The target is an XRE family transcriptional regulator from Actinomycetes.

Target sequence: MDQRAELSEFLRSRRARLKPEDVGMPDHGRHRRVPGLRREELAQLAGVSVAYYTRLEQGNAQNVSVEVLEAIGRALRLNDTEQNHLTHLAKGKAKKKRASAARAHEFRPALQELMDAMEGVPAYLVGPRLDILGWNRMAAALLGDMSQLPPQERNLARHVFLDPASRSLYVDWHAKAVDVVSVLRLCAGCYPDDPQLTALIGELSVKSEEFRSMWAAHTVADKGHGVKRLRHPVVGELTLAYETLKLPDAHDLSLVTFHAEPGSKSAESLRLLGSWSAEQPVRT

Starting minibinder sequence: MTREEKIQEALAEMFYTNADLVDEGASEEEYIERQMETMDDYGIDTLEDAYELLDLLLSMDDVDEETKEKLAKVIRMYIAEIEAKQ

Modelled complex:
Amino acid sequence: MDQRAELSEFLRSRRARLKPEDVGMPDHGRHRRVPGLRREELAQLAGVSVAYYTRLEQGNAQNVSVEVLEAIGRALRLNDTEQNHLTHLAKGKAKKKRASAARAHEFRPALQELMDAMEGVPAYLVGPRLDILGWNRMAAALLGDMSQLPPQERNLARHVFLDPASRSLYVDWHAKAVDVVSVLRLCAGCYPDDPQLTALIGELSVKSEEFRSMWAAHTVADKGHGVKRLRHPVVGELTLAYETLKLPDAHDLSLVTFHAEPGSKSAESLRLLGSWSAEQPVRT
Amino acid sequence: MTREEKIQEALAEMFYTNADLVDEGASEEEYIERQMETMDDYGIDTLEDAYELLDLLLSMDDVDEETKEKLAKVIRMYIAEIEAKQ
């Protein structure tokens, strides 16, 4: 039996044995299609989104943190043996077939090492659907720390359209949004039957009127380089050049980097951002 | 969570459930069961909620038509189940 199926069966069986009264939740008295707690109810207890828990329960455990697994184990009332089993199942090998079709793509550890070695240069790695797969400390300081999001939510299009902080960050948010839609349109043209892209477009369309309008307008393609003006909450205004480097991987990965013009005010501000971010405590 | 946000979150997750089940090669029976479970989990409990979910889906003109038709079929089946209980 493959490990994704075992993880799914384990989580479902443990959720099924709980009743709302066992965890201090009221019994709503309505017809339940499944025994035990609903996924929404368990997600609430564990402090994760319903979408995140649902994907985990379906066996999609890539990049799940130990902290999240512990929170889920507490919500499920697992004993130590069961908790260790959950951790083993979740950190085990992914199915080969699912790895090729899922949002999580394996990329060489050397790319992360390269990004980490670029200490003064914000850098992040994206797939063709704009999933954010890796980033260095400067990119987190510049754009927001993606480790705070479940892996399925680490996406540049979600950042631009669904994160209110992006409205303040990008001086010309509309131009950024058009660029993002243009990239997704290129992806749709290349991969017209990609169900993960369809799901992303569906989500963005239901949650954002602006996305829906821009998507219907069939906006033009991104040029891959240029200048972005940002209004950063800590260091103020930044004018940064960006470059996109195509990598010859299975899903056409791109490395996006930013830099300031040498000797500019933005170069000084970027250095200050680097120093400031190094002094911040790690969130727990 | 507002009622509108609940419906939006449910539909968004139904798109992701569709993608996962297509990747898994799930049977039609598994597809229907999993999608109905998703609607249950998001508390789509009334005809008003279920019809609003369907209307939201059908308003989306630039979504893949095959996916849109599959989701609409399941939502209509879910509506029929709610109607049968009244």

All structures and binding effects described here were predicted by computation, and none was measured.

The first mutant carried E81D in binder helix 4, where the glutamate had formed a salt bridge with target R33. The predicted effect on binding was unfavorable, and the starting sequence remained the working design. The mutant could not be placed reliably on the target; perhaps aspartate, one methylene shorter, reached the arginine less well.

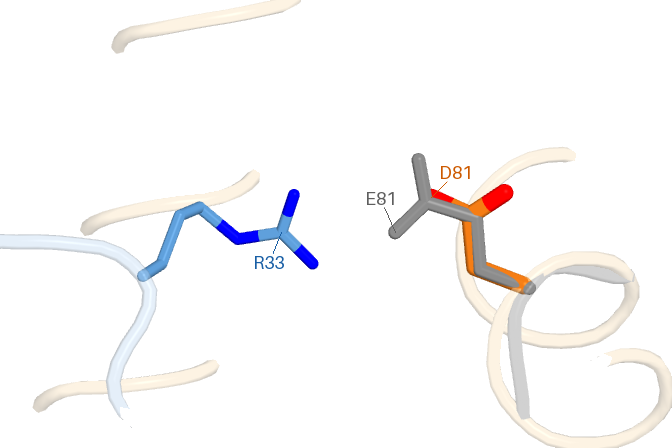
E81D beside target R33, with the old side chain in gray, the new one in orange and the target in blue. The close-ups each come from a single predicted structure, whose polar contacts are dashed; the text follows the consensus of the predictions, so the two can differ.

The next mutant combined F15M, Y42D and L56G. Binder F15 had rested on target A199 and G202, and Y42 on target V50, while L56 grazed target V206. This variant was predicted to bind less strongly than the working design. No dependable pose emerged. All three substitutions removed hydrophobic bulk, a plausible cost, but their effects could not be separated.

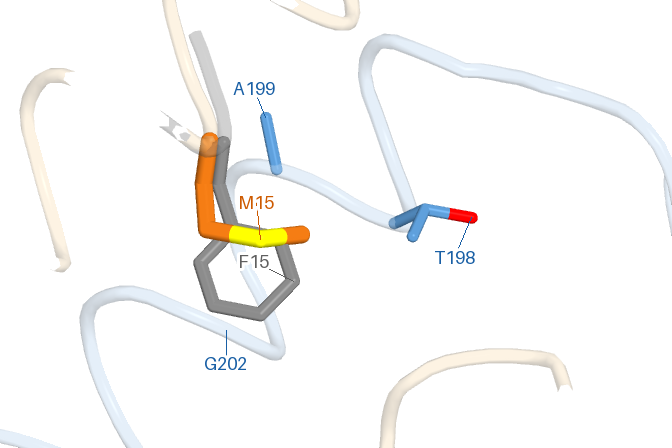
F15M with target T198, A199 and G202.

D62P replaced a binder loop aspartate that had paired with target R185 and met target W215 through packing and a backbone hydrogen bond. Under this substitution, predicted affinity went up, and it entered the working design. The proline lay against target S205 and W215. Its ring probably suited the tryptophan surface and stiffened the loop enough to outweigh the lost polar contacts.

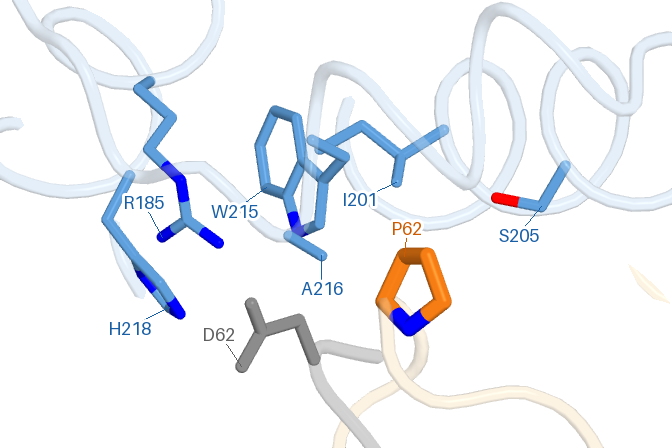
D62P among target residues including R185, S205 and W215.

L11A, D23A and K85A came together. In the binder, L11 had packed against target V206, D23 had hydrogen-bonded to target Q196, and K85 had brushed target H31. For this variant, computed affinity stayed about level, and it was set aside. A11 still reached target V206, while the other two alanines had no lasting partner, suggesting that none of the three original side chains was essential.

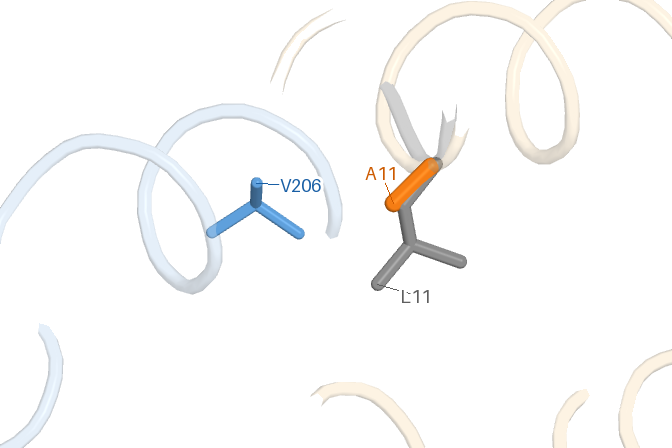
L11A beside target V206.

Another mutant combined A12V, Y78I and K85E. Binder A12 had sat against target E203, and Y78 had packed and hydrogen-bonded with target H31, which K85 only skimmed. The modelled effect on binding was favorable, and all three were carried forward. V12 covered both target E203 and V206, I78 grazed target R33, and E85 hydrogen-bonded to target H31. Valine may have filled the space better than alanine, though no substitution was tested alone.

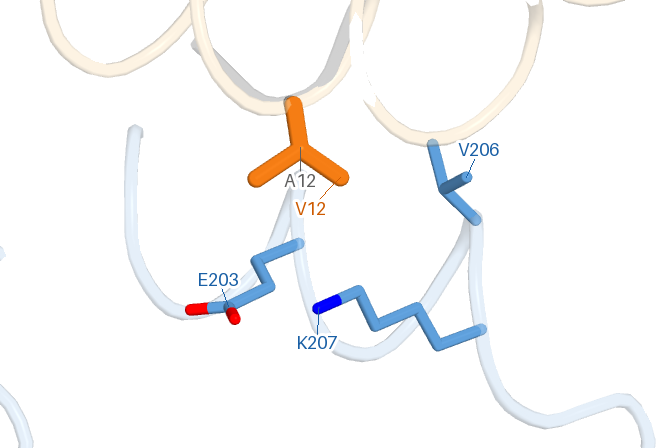
A12V with target E203, V206 and K207.

Q8E put a charge on a helix 1 residue of the binder that had leaned on target V206. The variant seemed, in the model, to bind about as strongly as the working design, and was not kept. Glutamate made the same contact, which presumably depended on the methylenes the two side chains share.

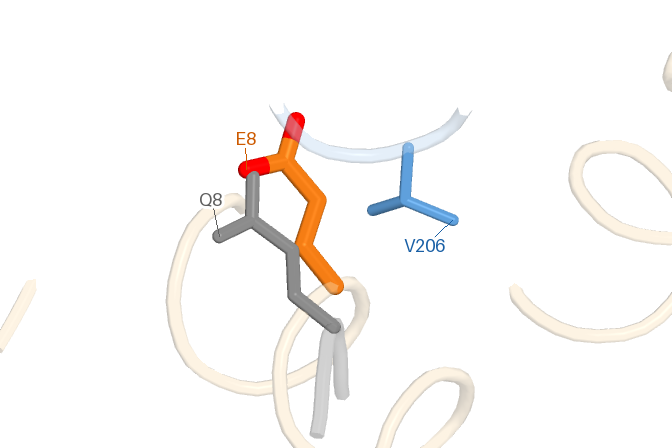
Q8E beside target V206.

K6Y changed a residue on the same helix that had no persistent contact with the target. Predicted affinity held roughly steady, and the lysine stayed. The pose shifted, but tyrosine found no partner either, as would be expected of a position outside the interface.

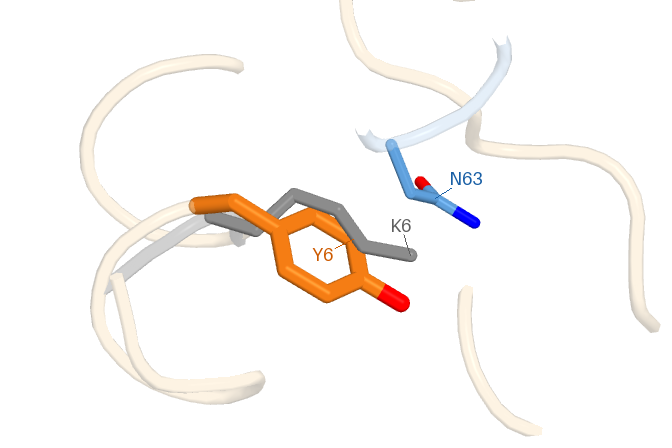
K6Y with target N63.

Next came L11I, A19F and D40Y. Binder L11 had touched target V206, and A19 target P195 and Q196. Binder D40 had packed against target R33 and held target R38 by a salt bridge and a backbone hydrogen bond. Predicted affinity fell steeply relative to the working design, and the mutant was dropped. It gave no trustworthy pose. A phenyl ring might not fit where alanine sat so close to the target, but the other two substitutions could also have been responsible.

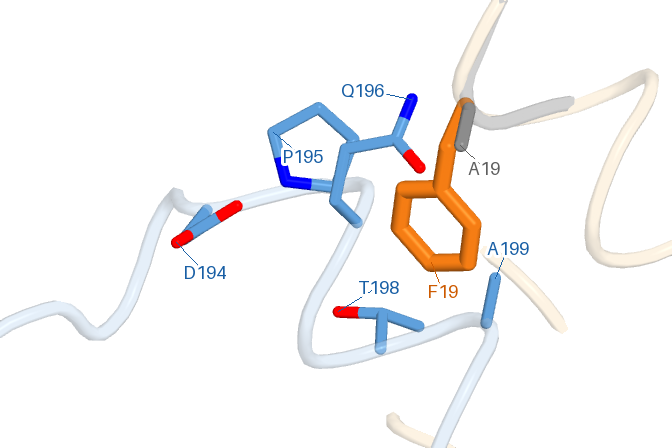
A19F among target residues including P195, Q196 and A199.

D23E lengthened the helix 1 side chain of the binder that had hydrogen-bonded to target Q196. Its computed effect on binding was favorable, and it joined the working design. Glutamate kept that bond and added packing against target P195 and Q196. Since alanine had been tolerated here in an earlier combination, the gain probably came from the added packing more than from the bond itself.

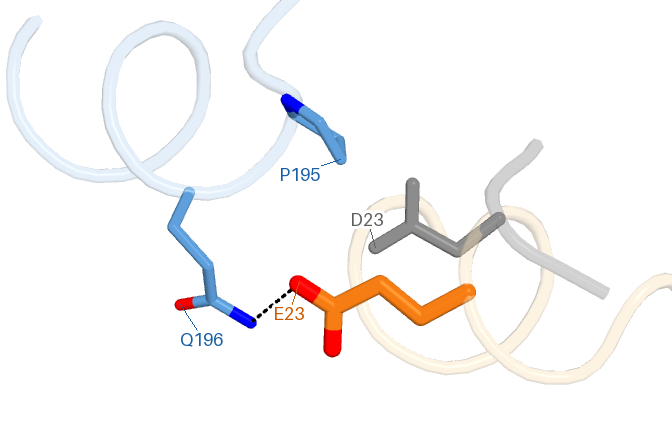
D23E with target P195 and Q196.

E23T, D40E and D41W were then tried together. Binder E23 had engaged target P195 and Q196, whereas D40 and D41, in helix 2, by now had no stable partners. The variant was expected to bind less strongly than the working design and was not adopted. In a shifted pose, T23 scarcely reached target P195, E40 remained free, W41 lay on target Y52 and R55, and binder V12 lost target K207. Shortening residue 23 may have cost more than the tryptophan supplied, although the effects were confounded.

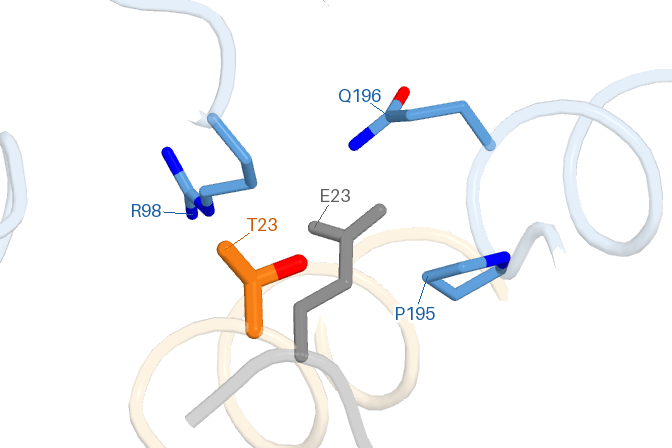
E23T with target R98, P195 and Q196.

V12H replaced the binder valine nestled among target E203, V206 and K207. Under this substitution, predicted affinity went down sharply, so valine was retained. The complex could not be modelled with confidence. Histidine was probably too large and polar for a site that had accepted alanine and valine.

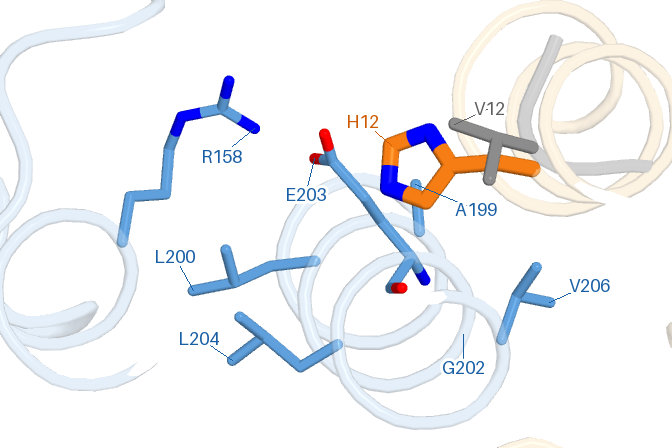
V12H among target residues including G202, E203 and V206.

Y16F, E37R and D41V formed the next mutant. Binder Y16 had lain across target A199 and E203 and hydrogen-bonded to the latter, while E37 and D41 had no steady contacts. The predicted effect on binding was strongly unfavorable, and the working design stood. There was no reliable pose to inspect. Losing the tyrosine hydroxyl was one possible cause, and making helix 2 less acidic was another.

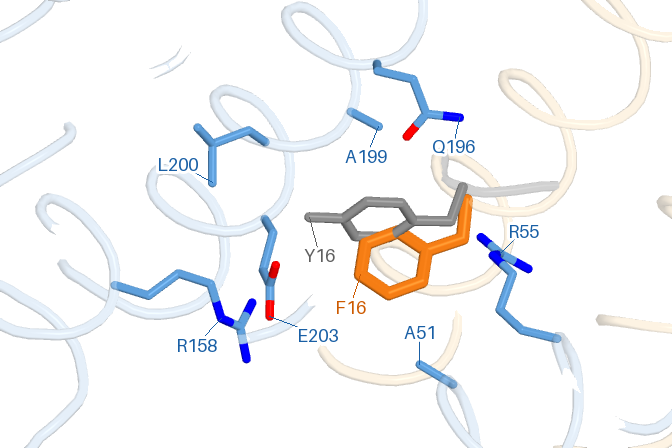
Y16F among target residues including R55, A199 and E203.

Y16V changed only that tyrosine, with its contacts to target A199 and E203. This variant appeared, by computation, to bind far less strongly than the working design, and was discarded. The binder took a different pose, with V16 against target S205, V206 and R212. The tyrosine therefore seemed to help fix the binder's position, through its ring, its hydroxyl or both.

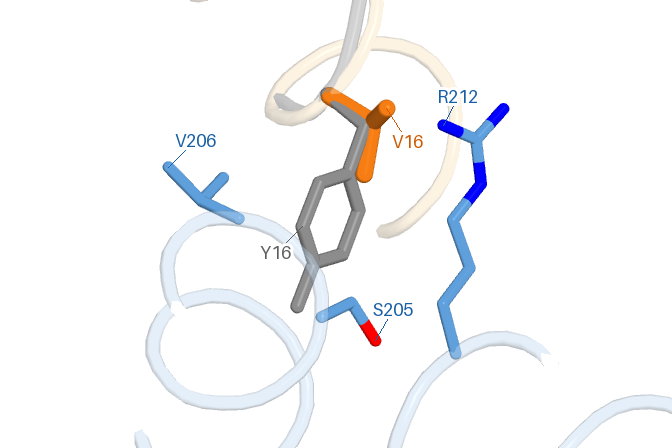
Y16V with target S205, V206 and R212.

M60L altered a binder loop methionine that had rested on target G202 and V206. For this variant, predicted affinity rose greatly, and it became the working design. The pose shifted, placing L60 on target S205 and V206, and binder P62 gained contacts with target S205, F211 and R212. Binder V12 lost target K207, and binder D61 lost target R185 and W215. The branched, less flexible leucine may have seated the whole loop better, more than repaying those losses.

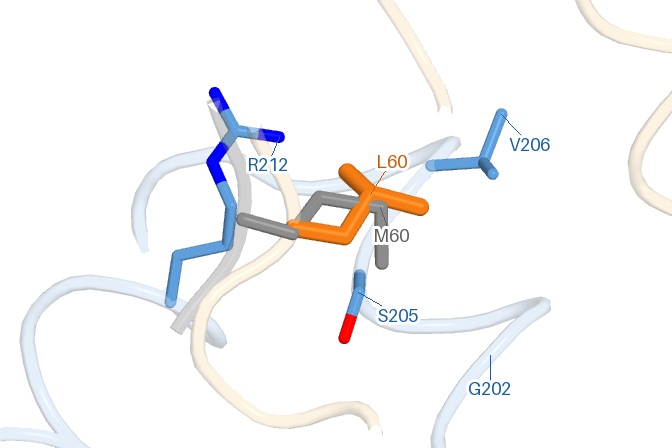
M60L with target G202, S205, V206 and R212.

That mutant was the best design overall. It carried A12V, D23E, M60L, D62P, Y78I and K85E, had a confidently modelled interface, and was predicted to bind far better than the start.

Final sequence: MTREEKIQEALVEMFYTNADLVEEGASEEEYIERQMETMDDYGIDTLEDAYELLDLLLSLDPVDEETKEKLAKVIRMIIAEIEAEQ

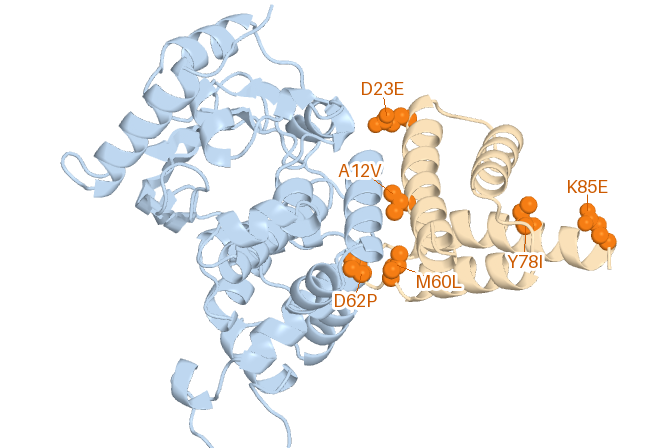
The final complex, with the target in pale blue, the binder in pale orange and the side chains that differ from the start as orange spheres.

Taken together, the predictions favored a binder that covered the target's helical surface from P195 to W215, mainly with helix 1 and the loop bearing residues 60 and 62. On helix 1 they favored a compact nonpolar residue such as valine at 12, tyrosine at 16 to pack and hydrogen-bond with target E203, and glutamate at 23 to reach target P195 and Q196. Binder F15 and A19 seemed worth keeping, though each was changed only alongside other residues. In the loop, leucine at 60 and proline at 62 were preferred, packing against the target between S205 and W215. The salt bridge from binder E9 to target K207 and the packing of binder V22 and T67 were present but untested, while binder positions 6, 8 and 11 tolerated some change. The predictions argued against histidine at 12, valine at 16 and aspartate at 81, and, less certainly, against bulk at 19 or threonine at 23.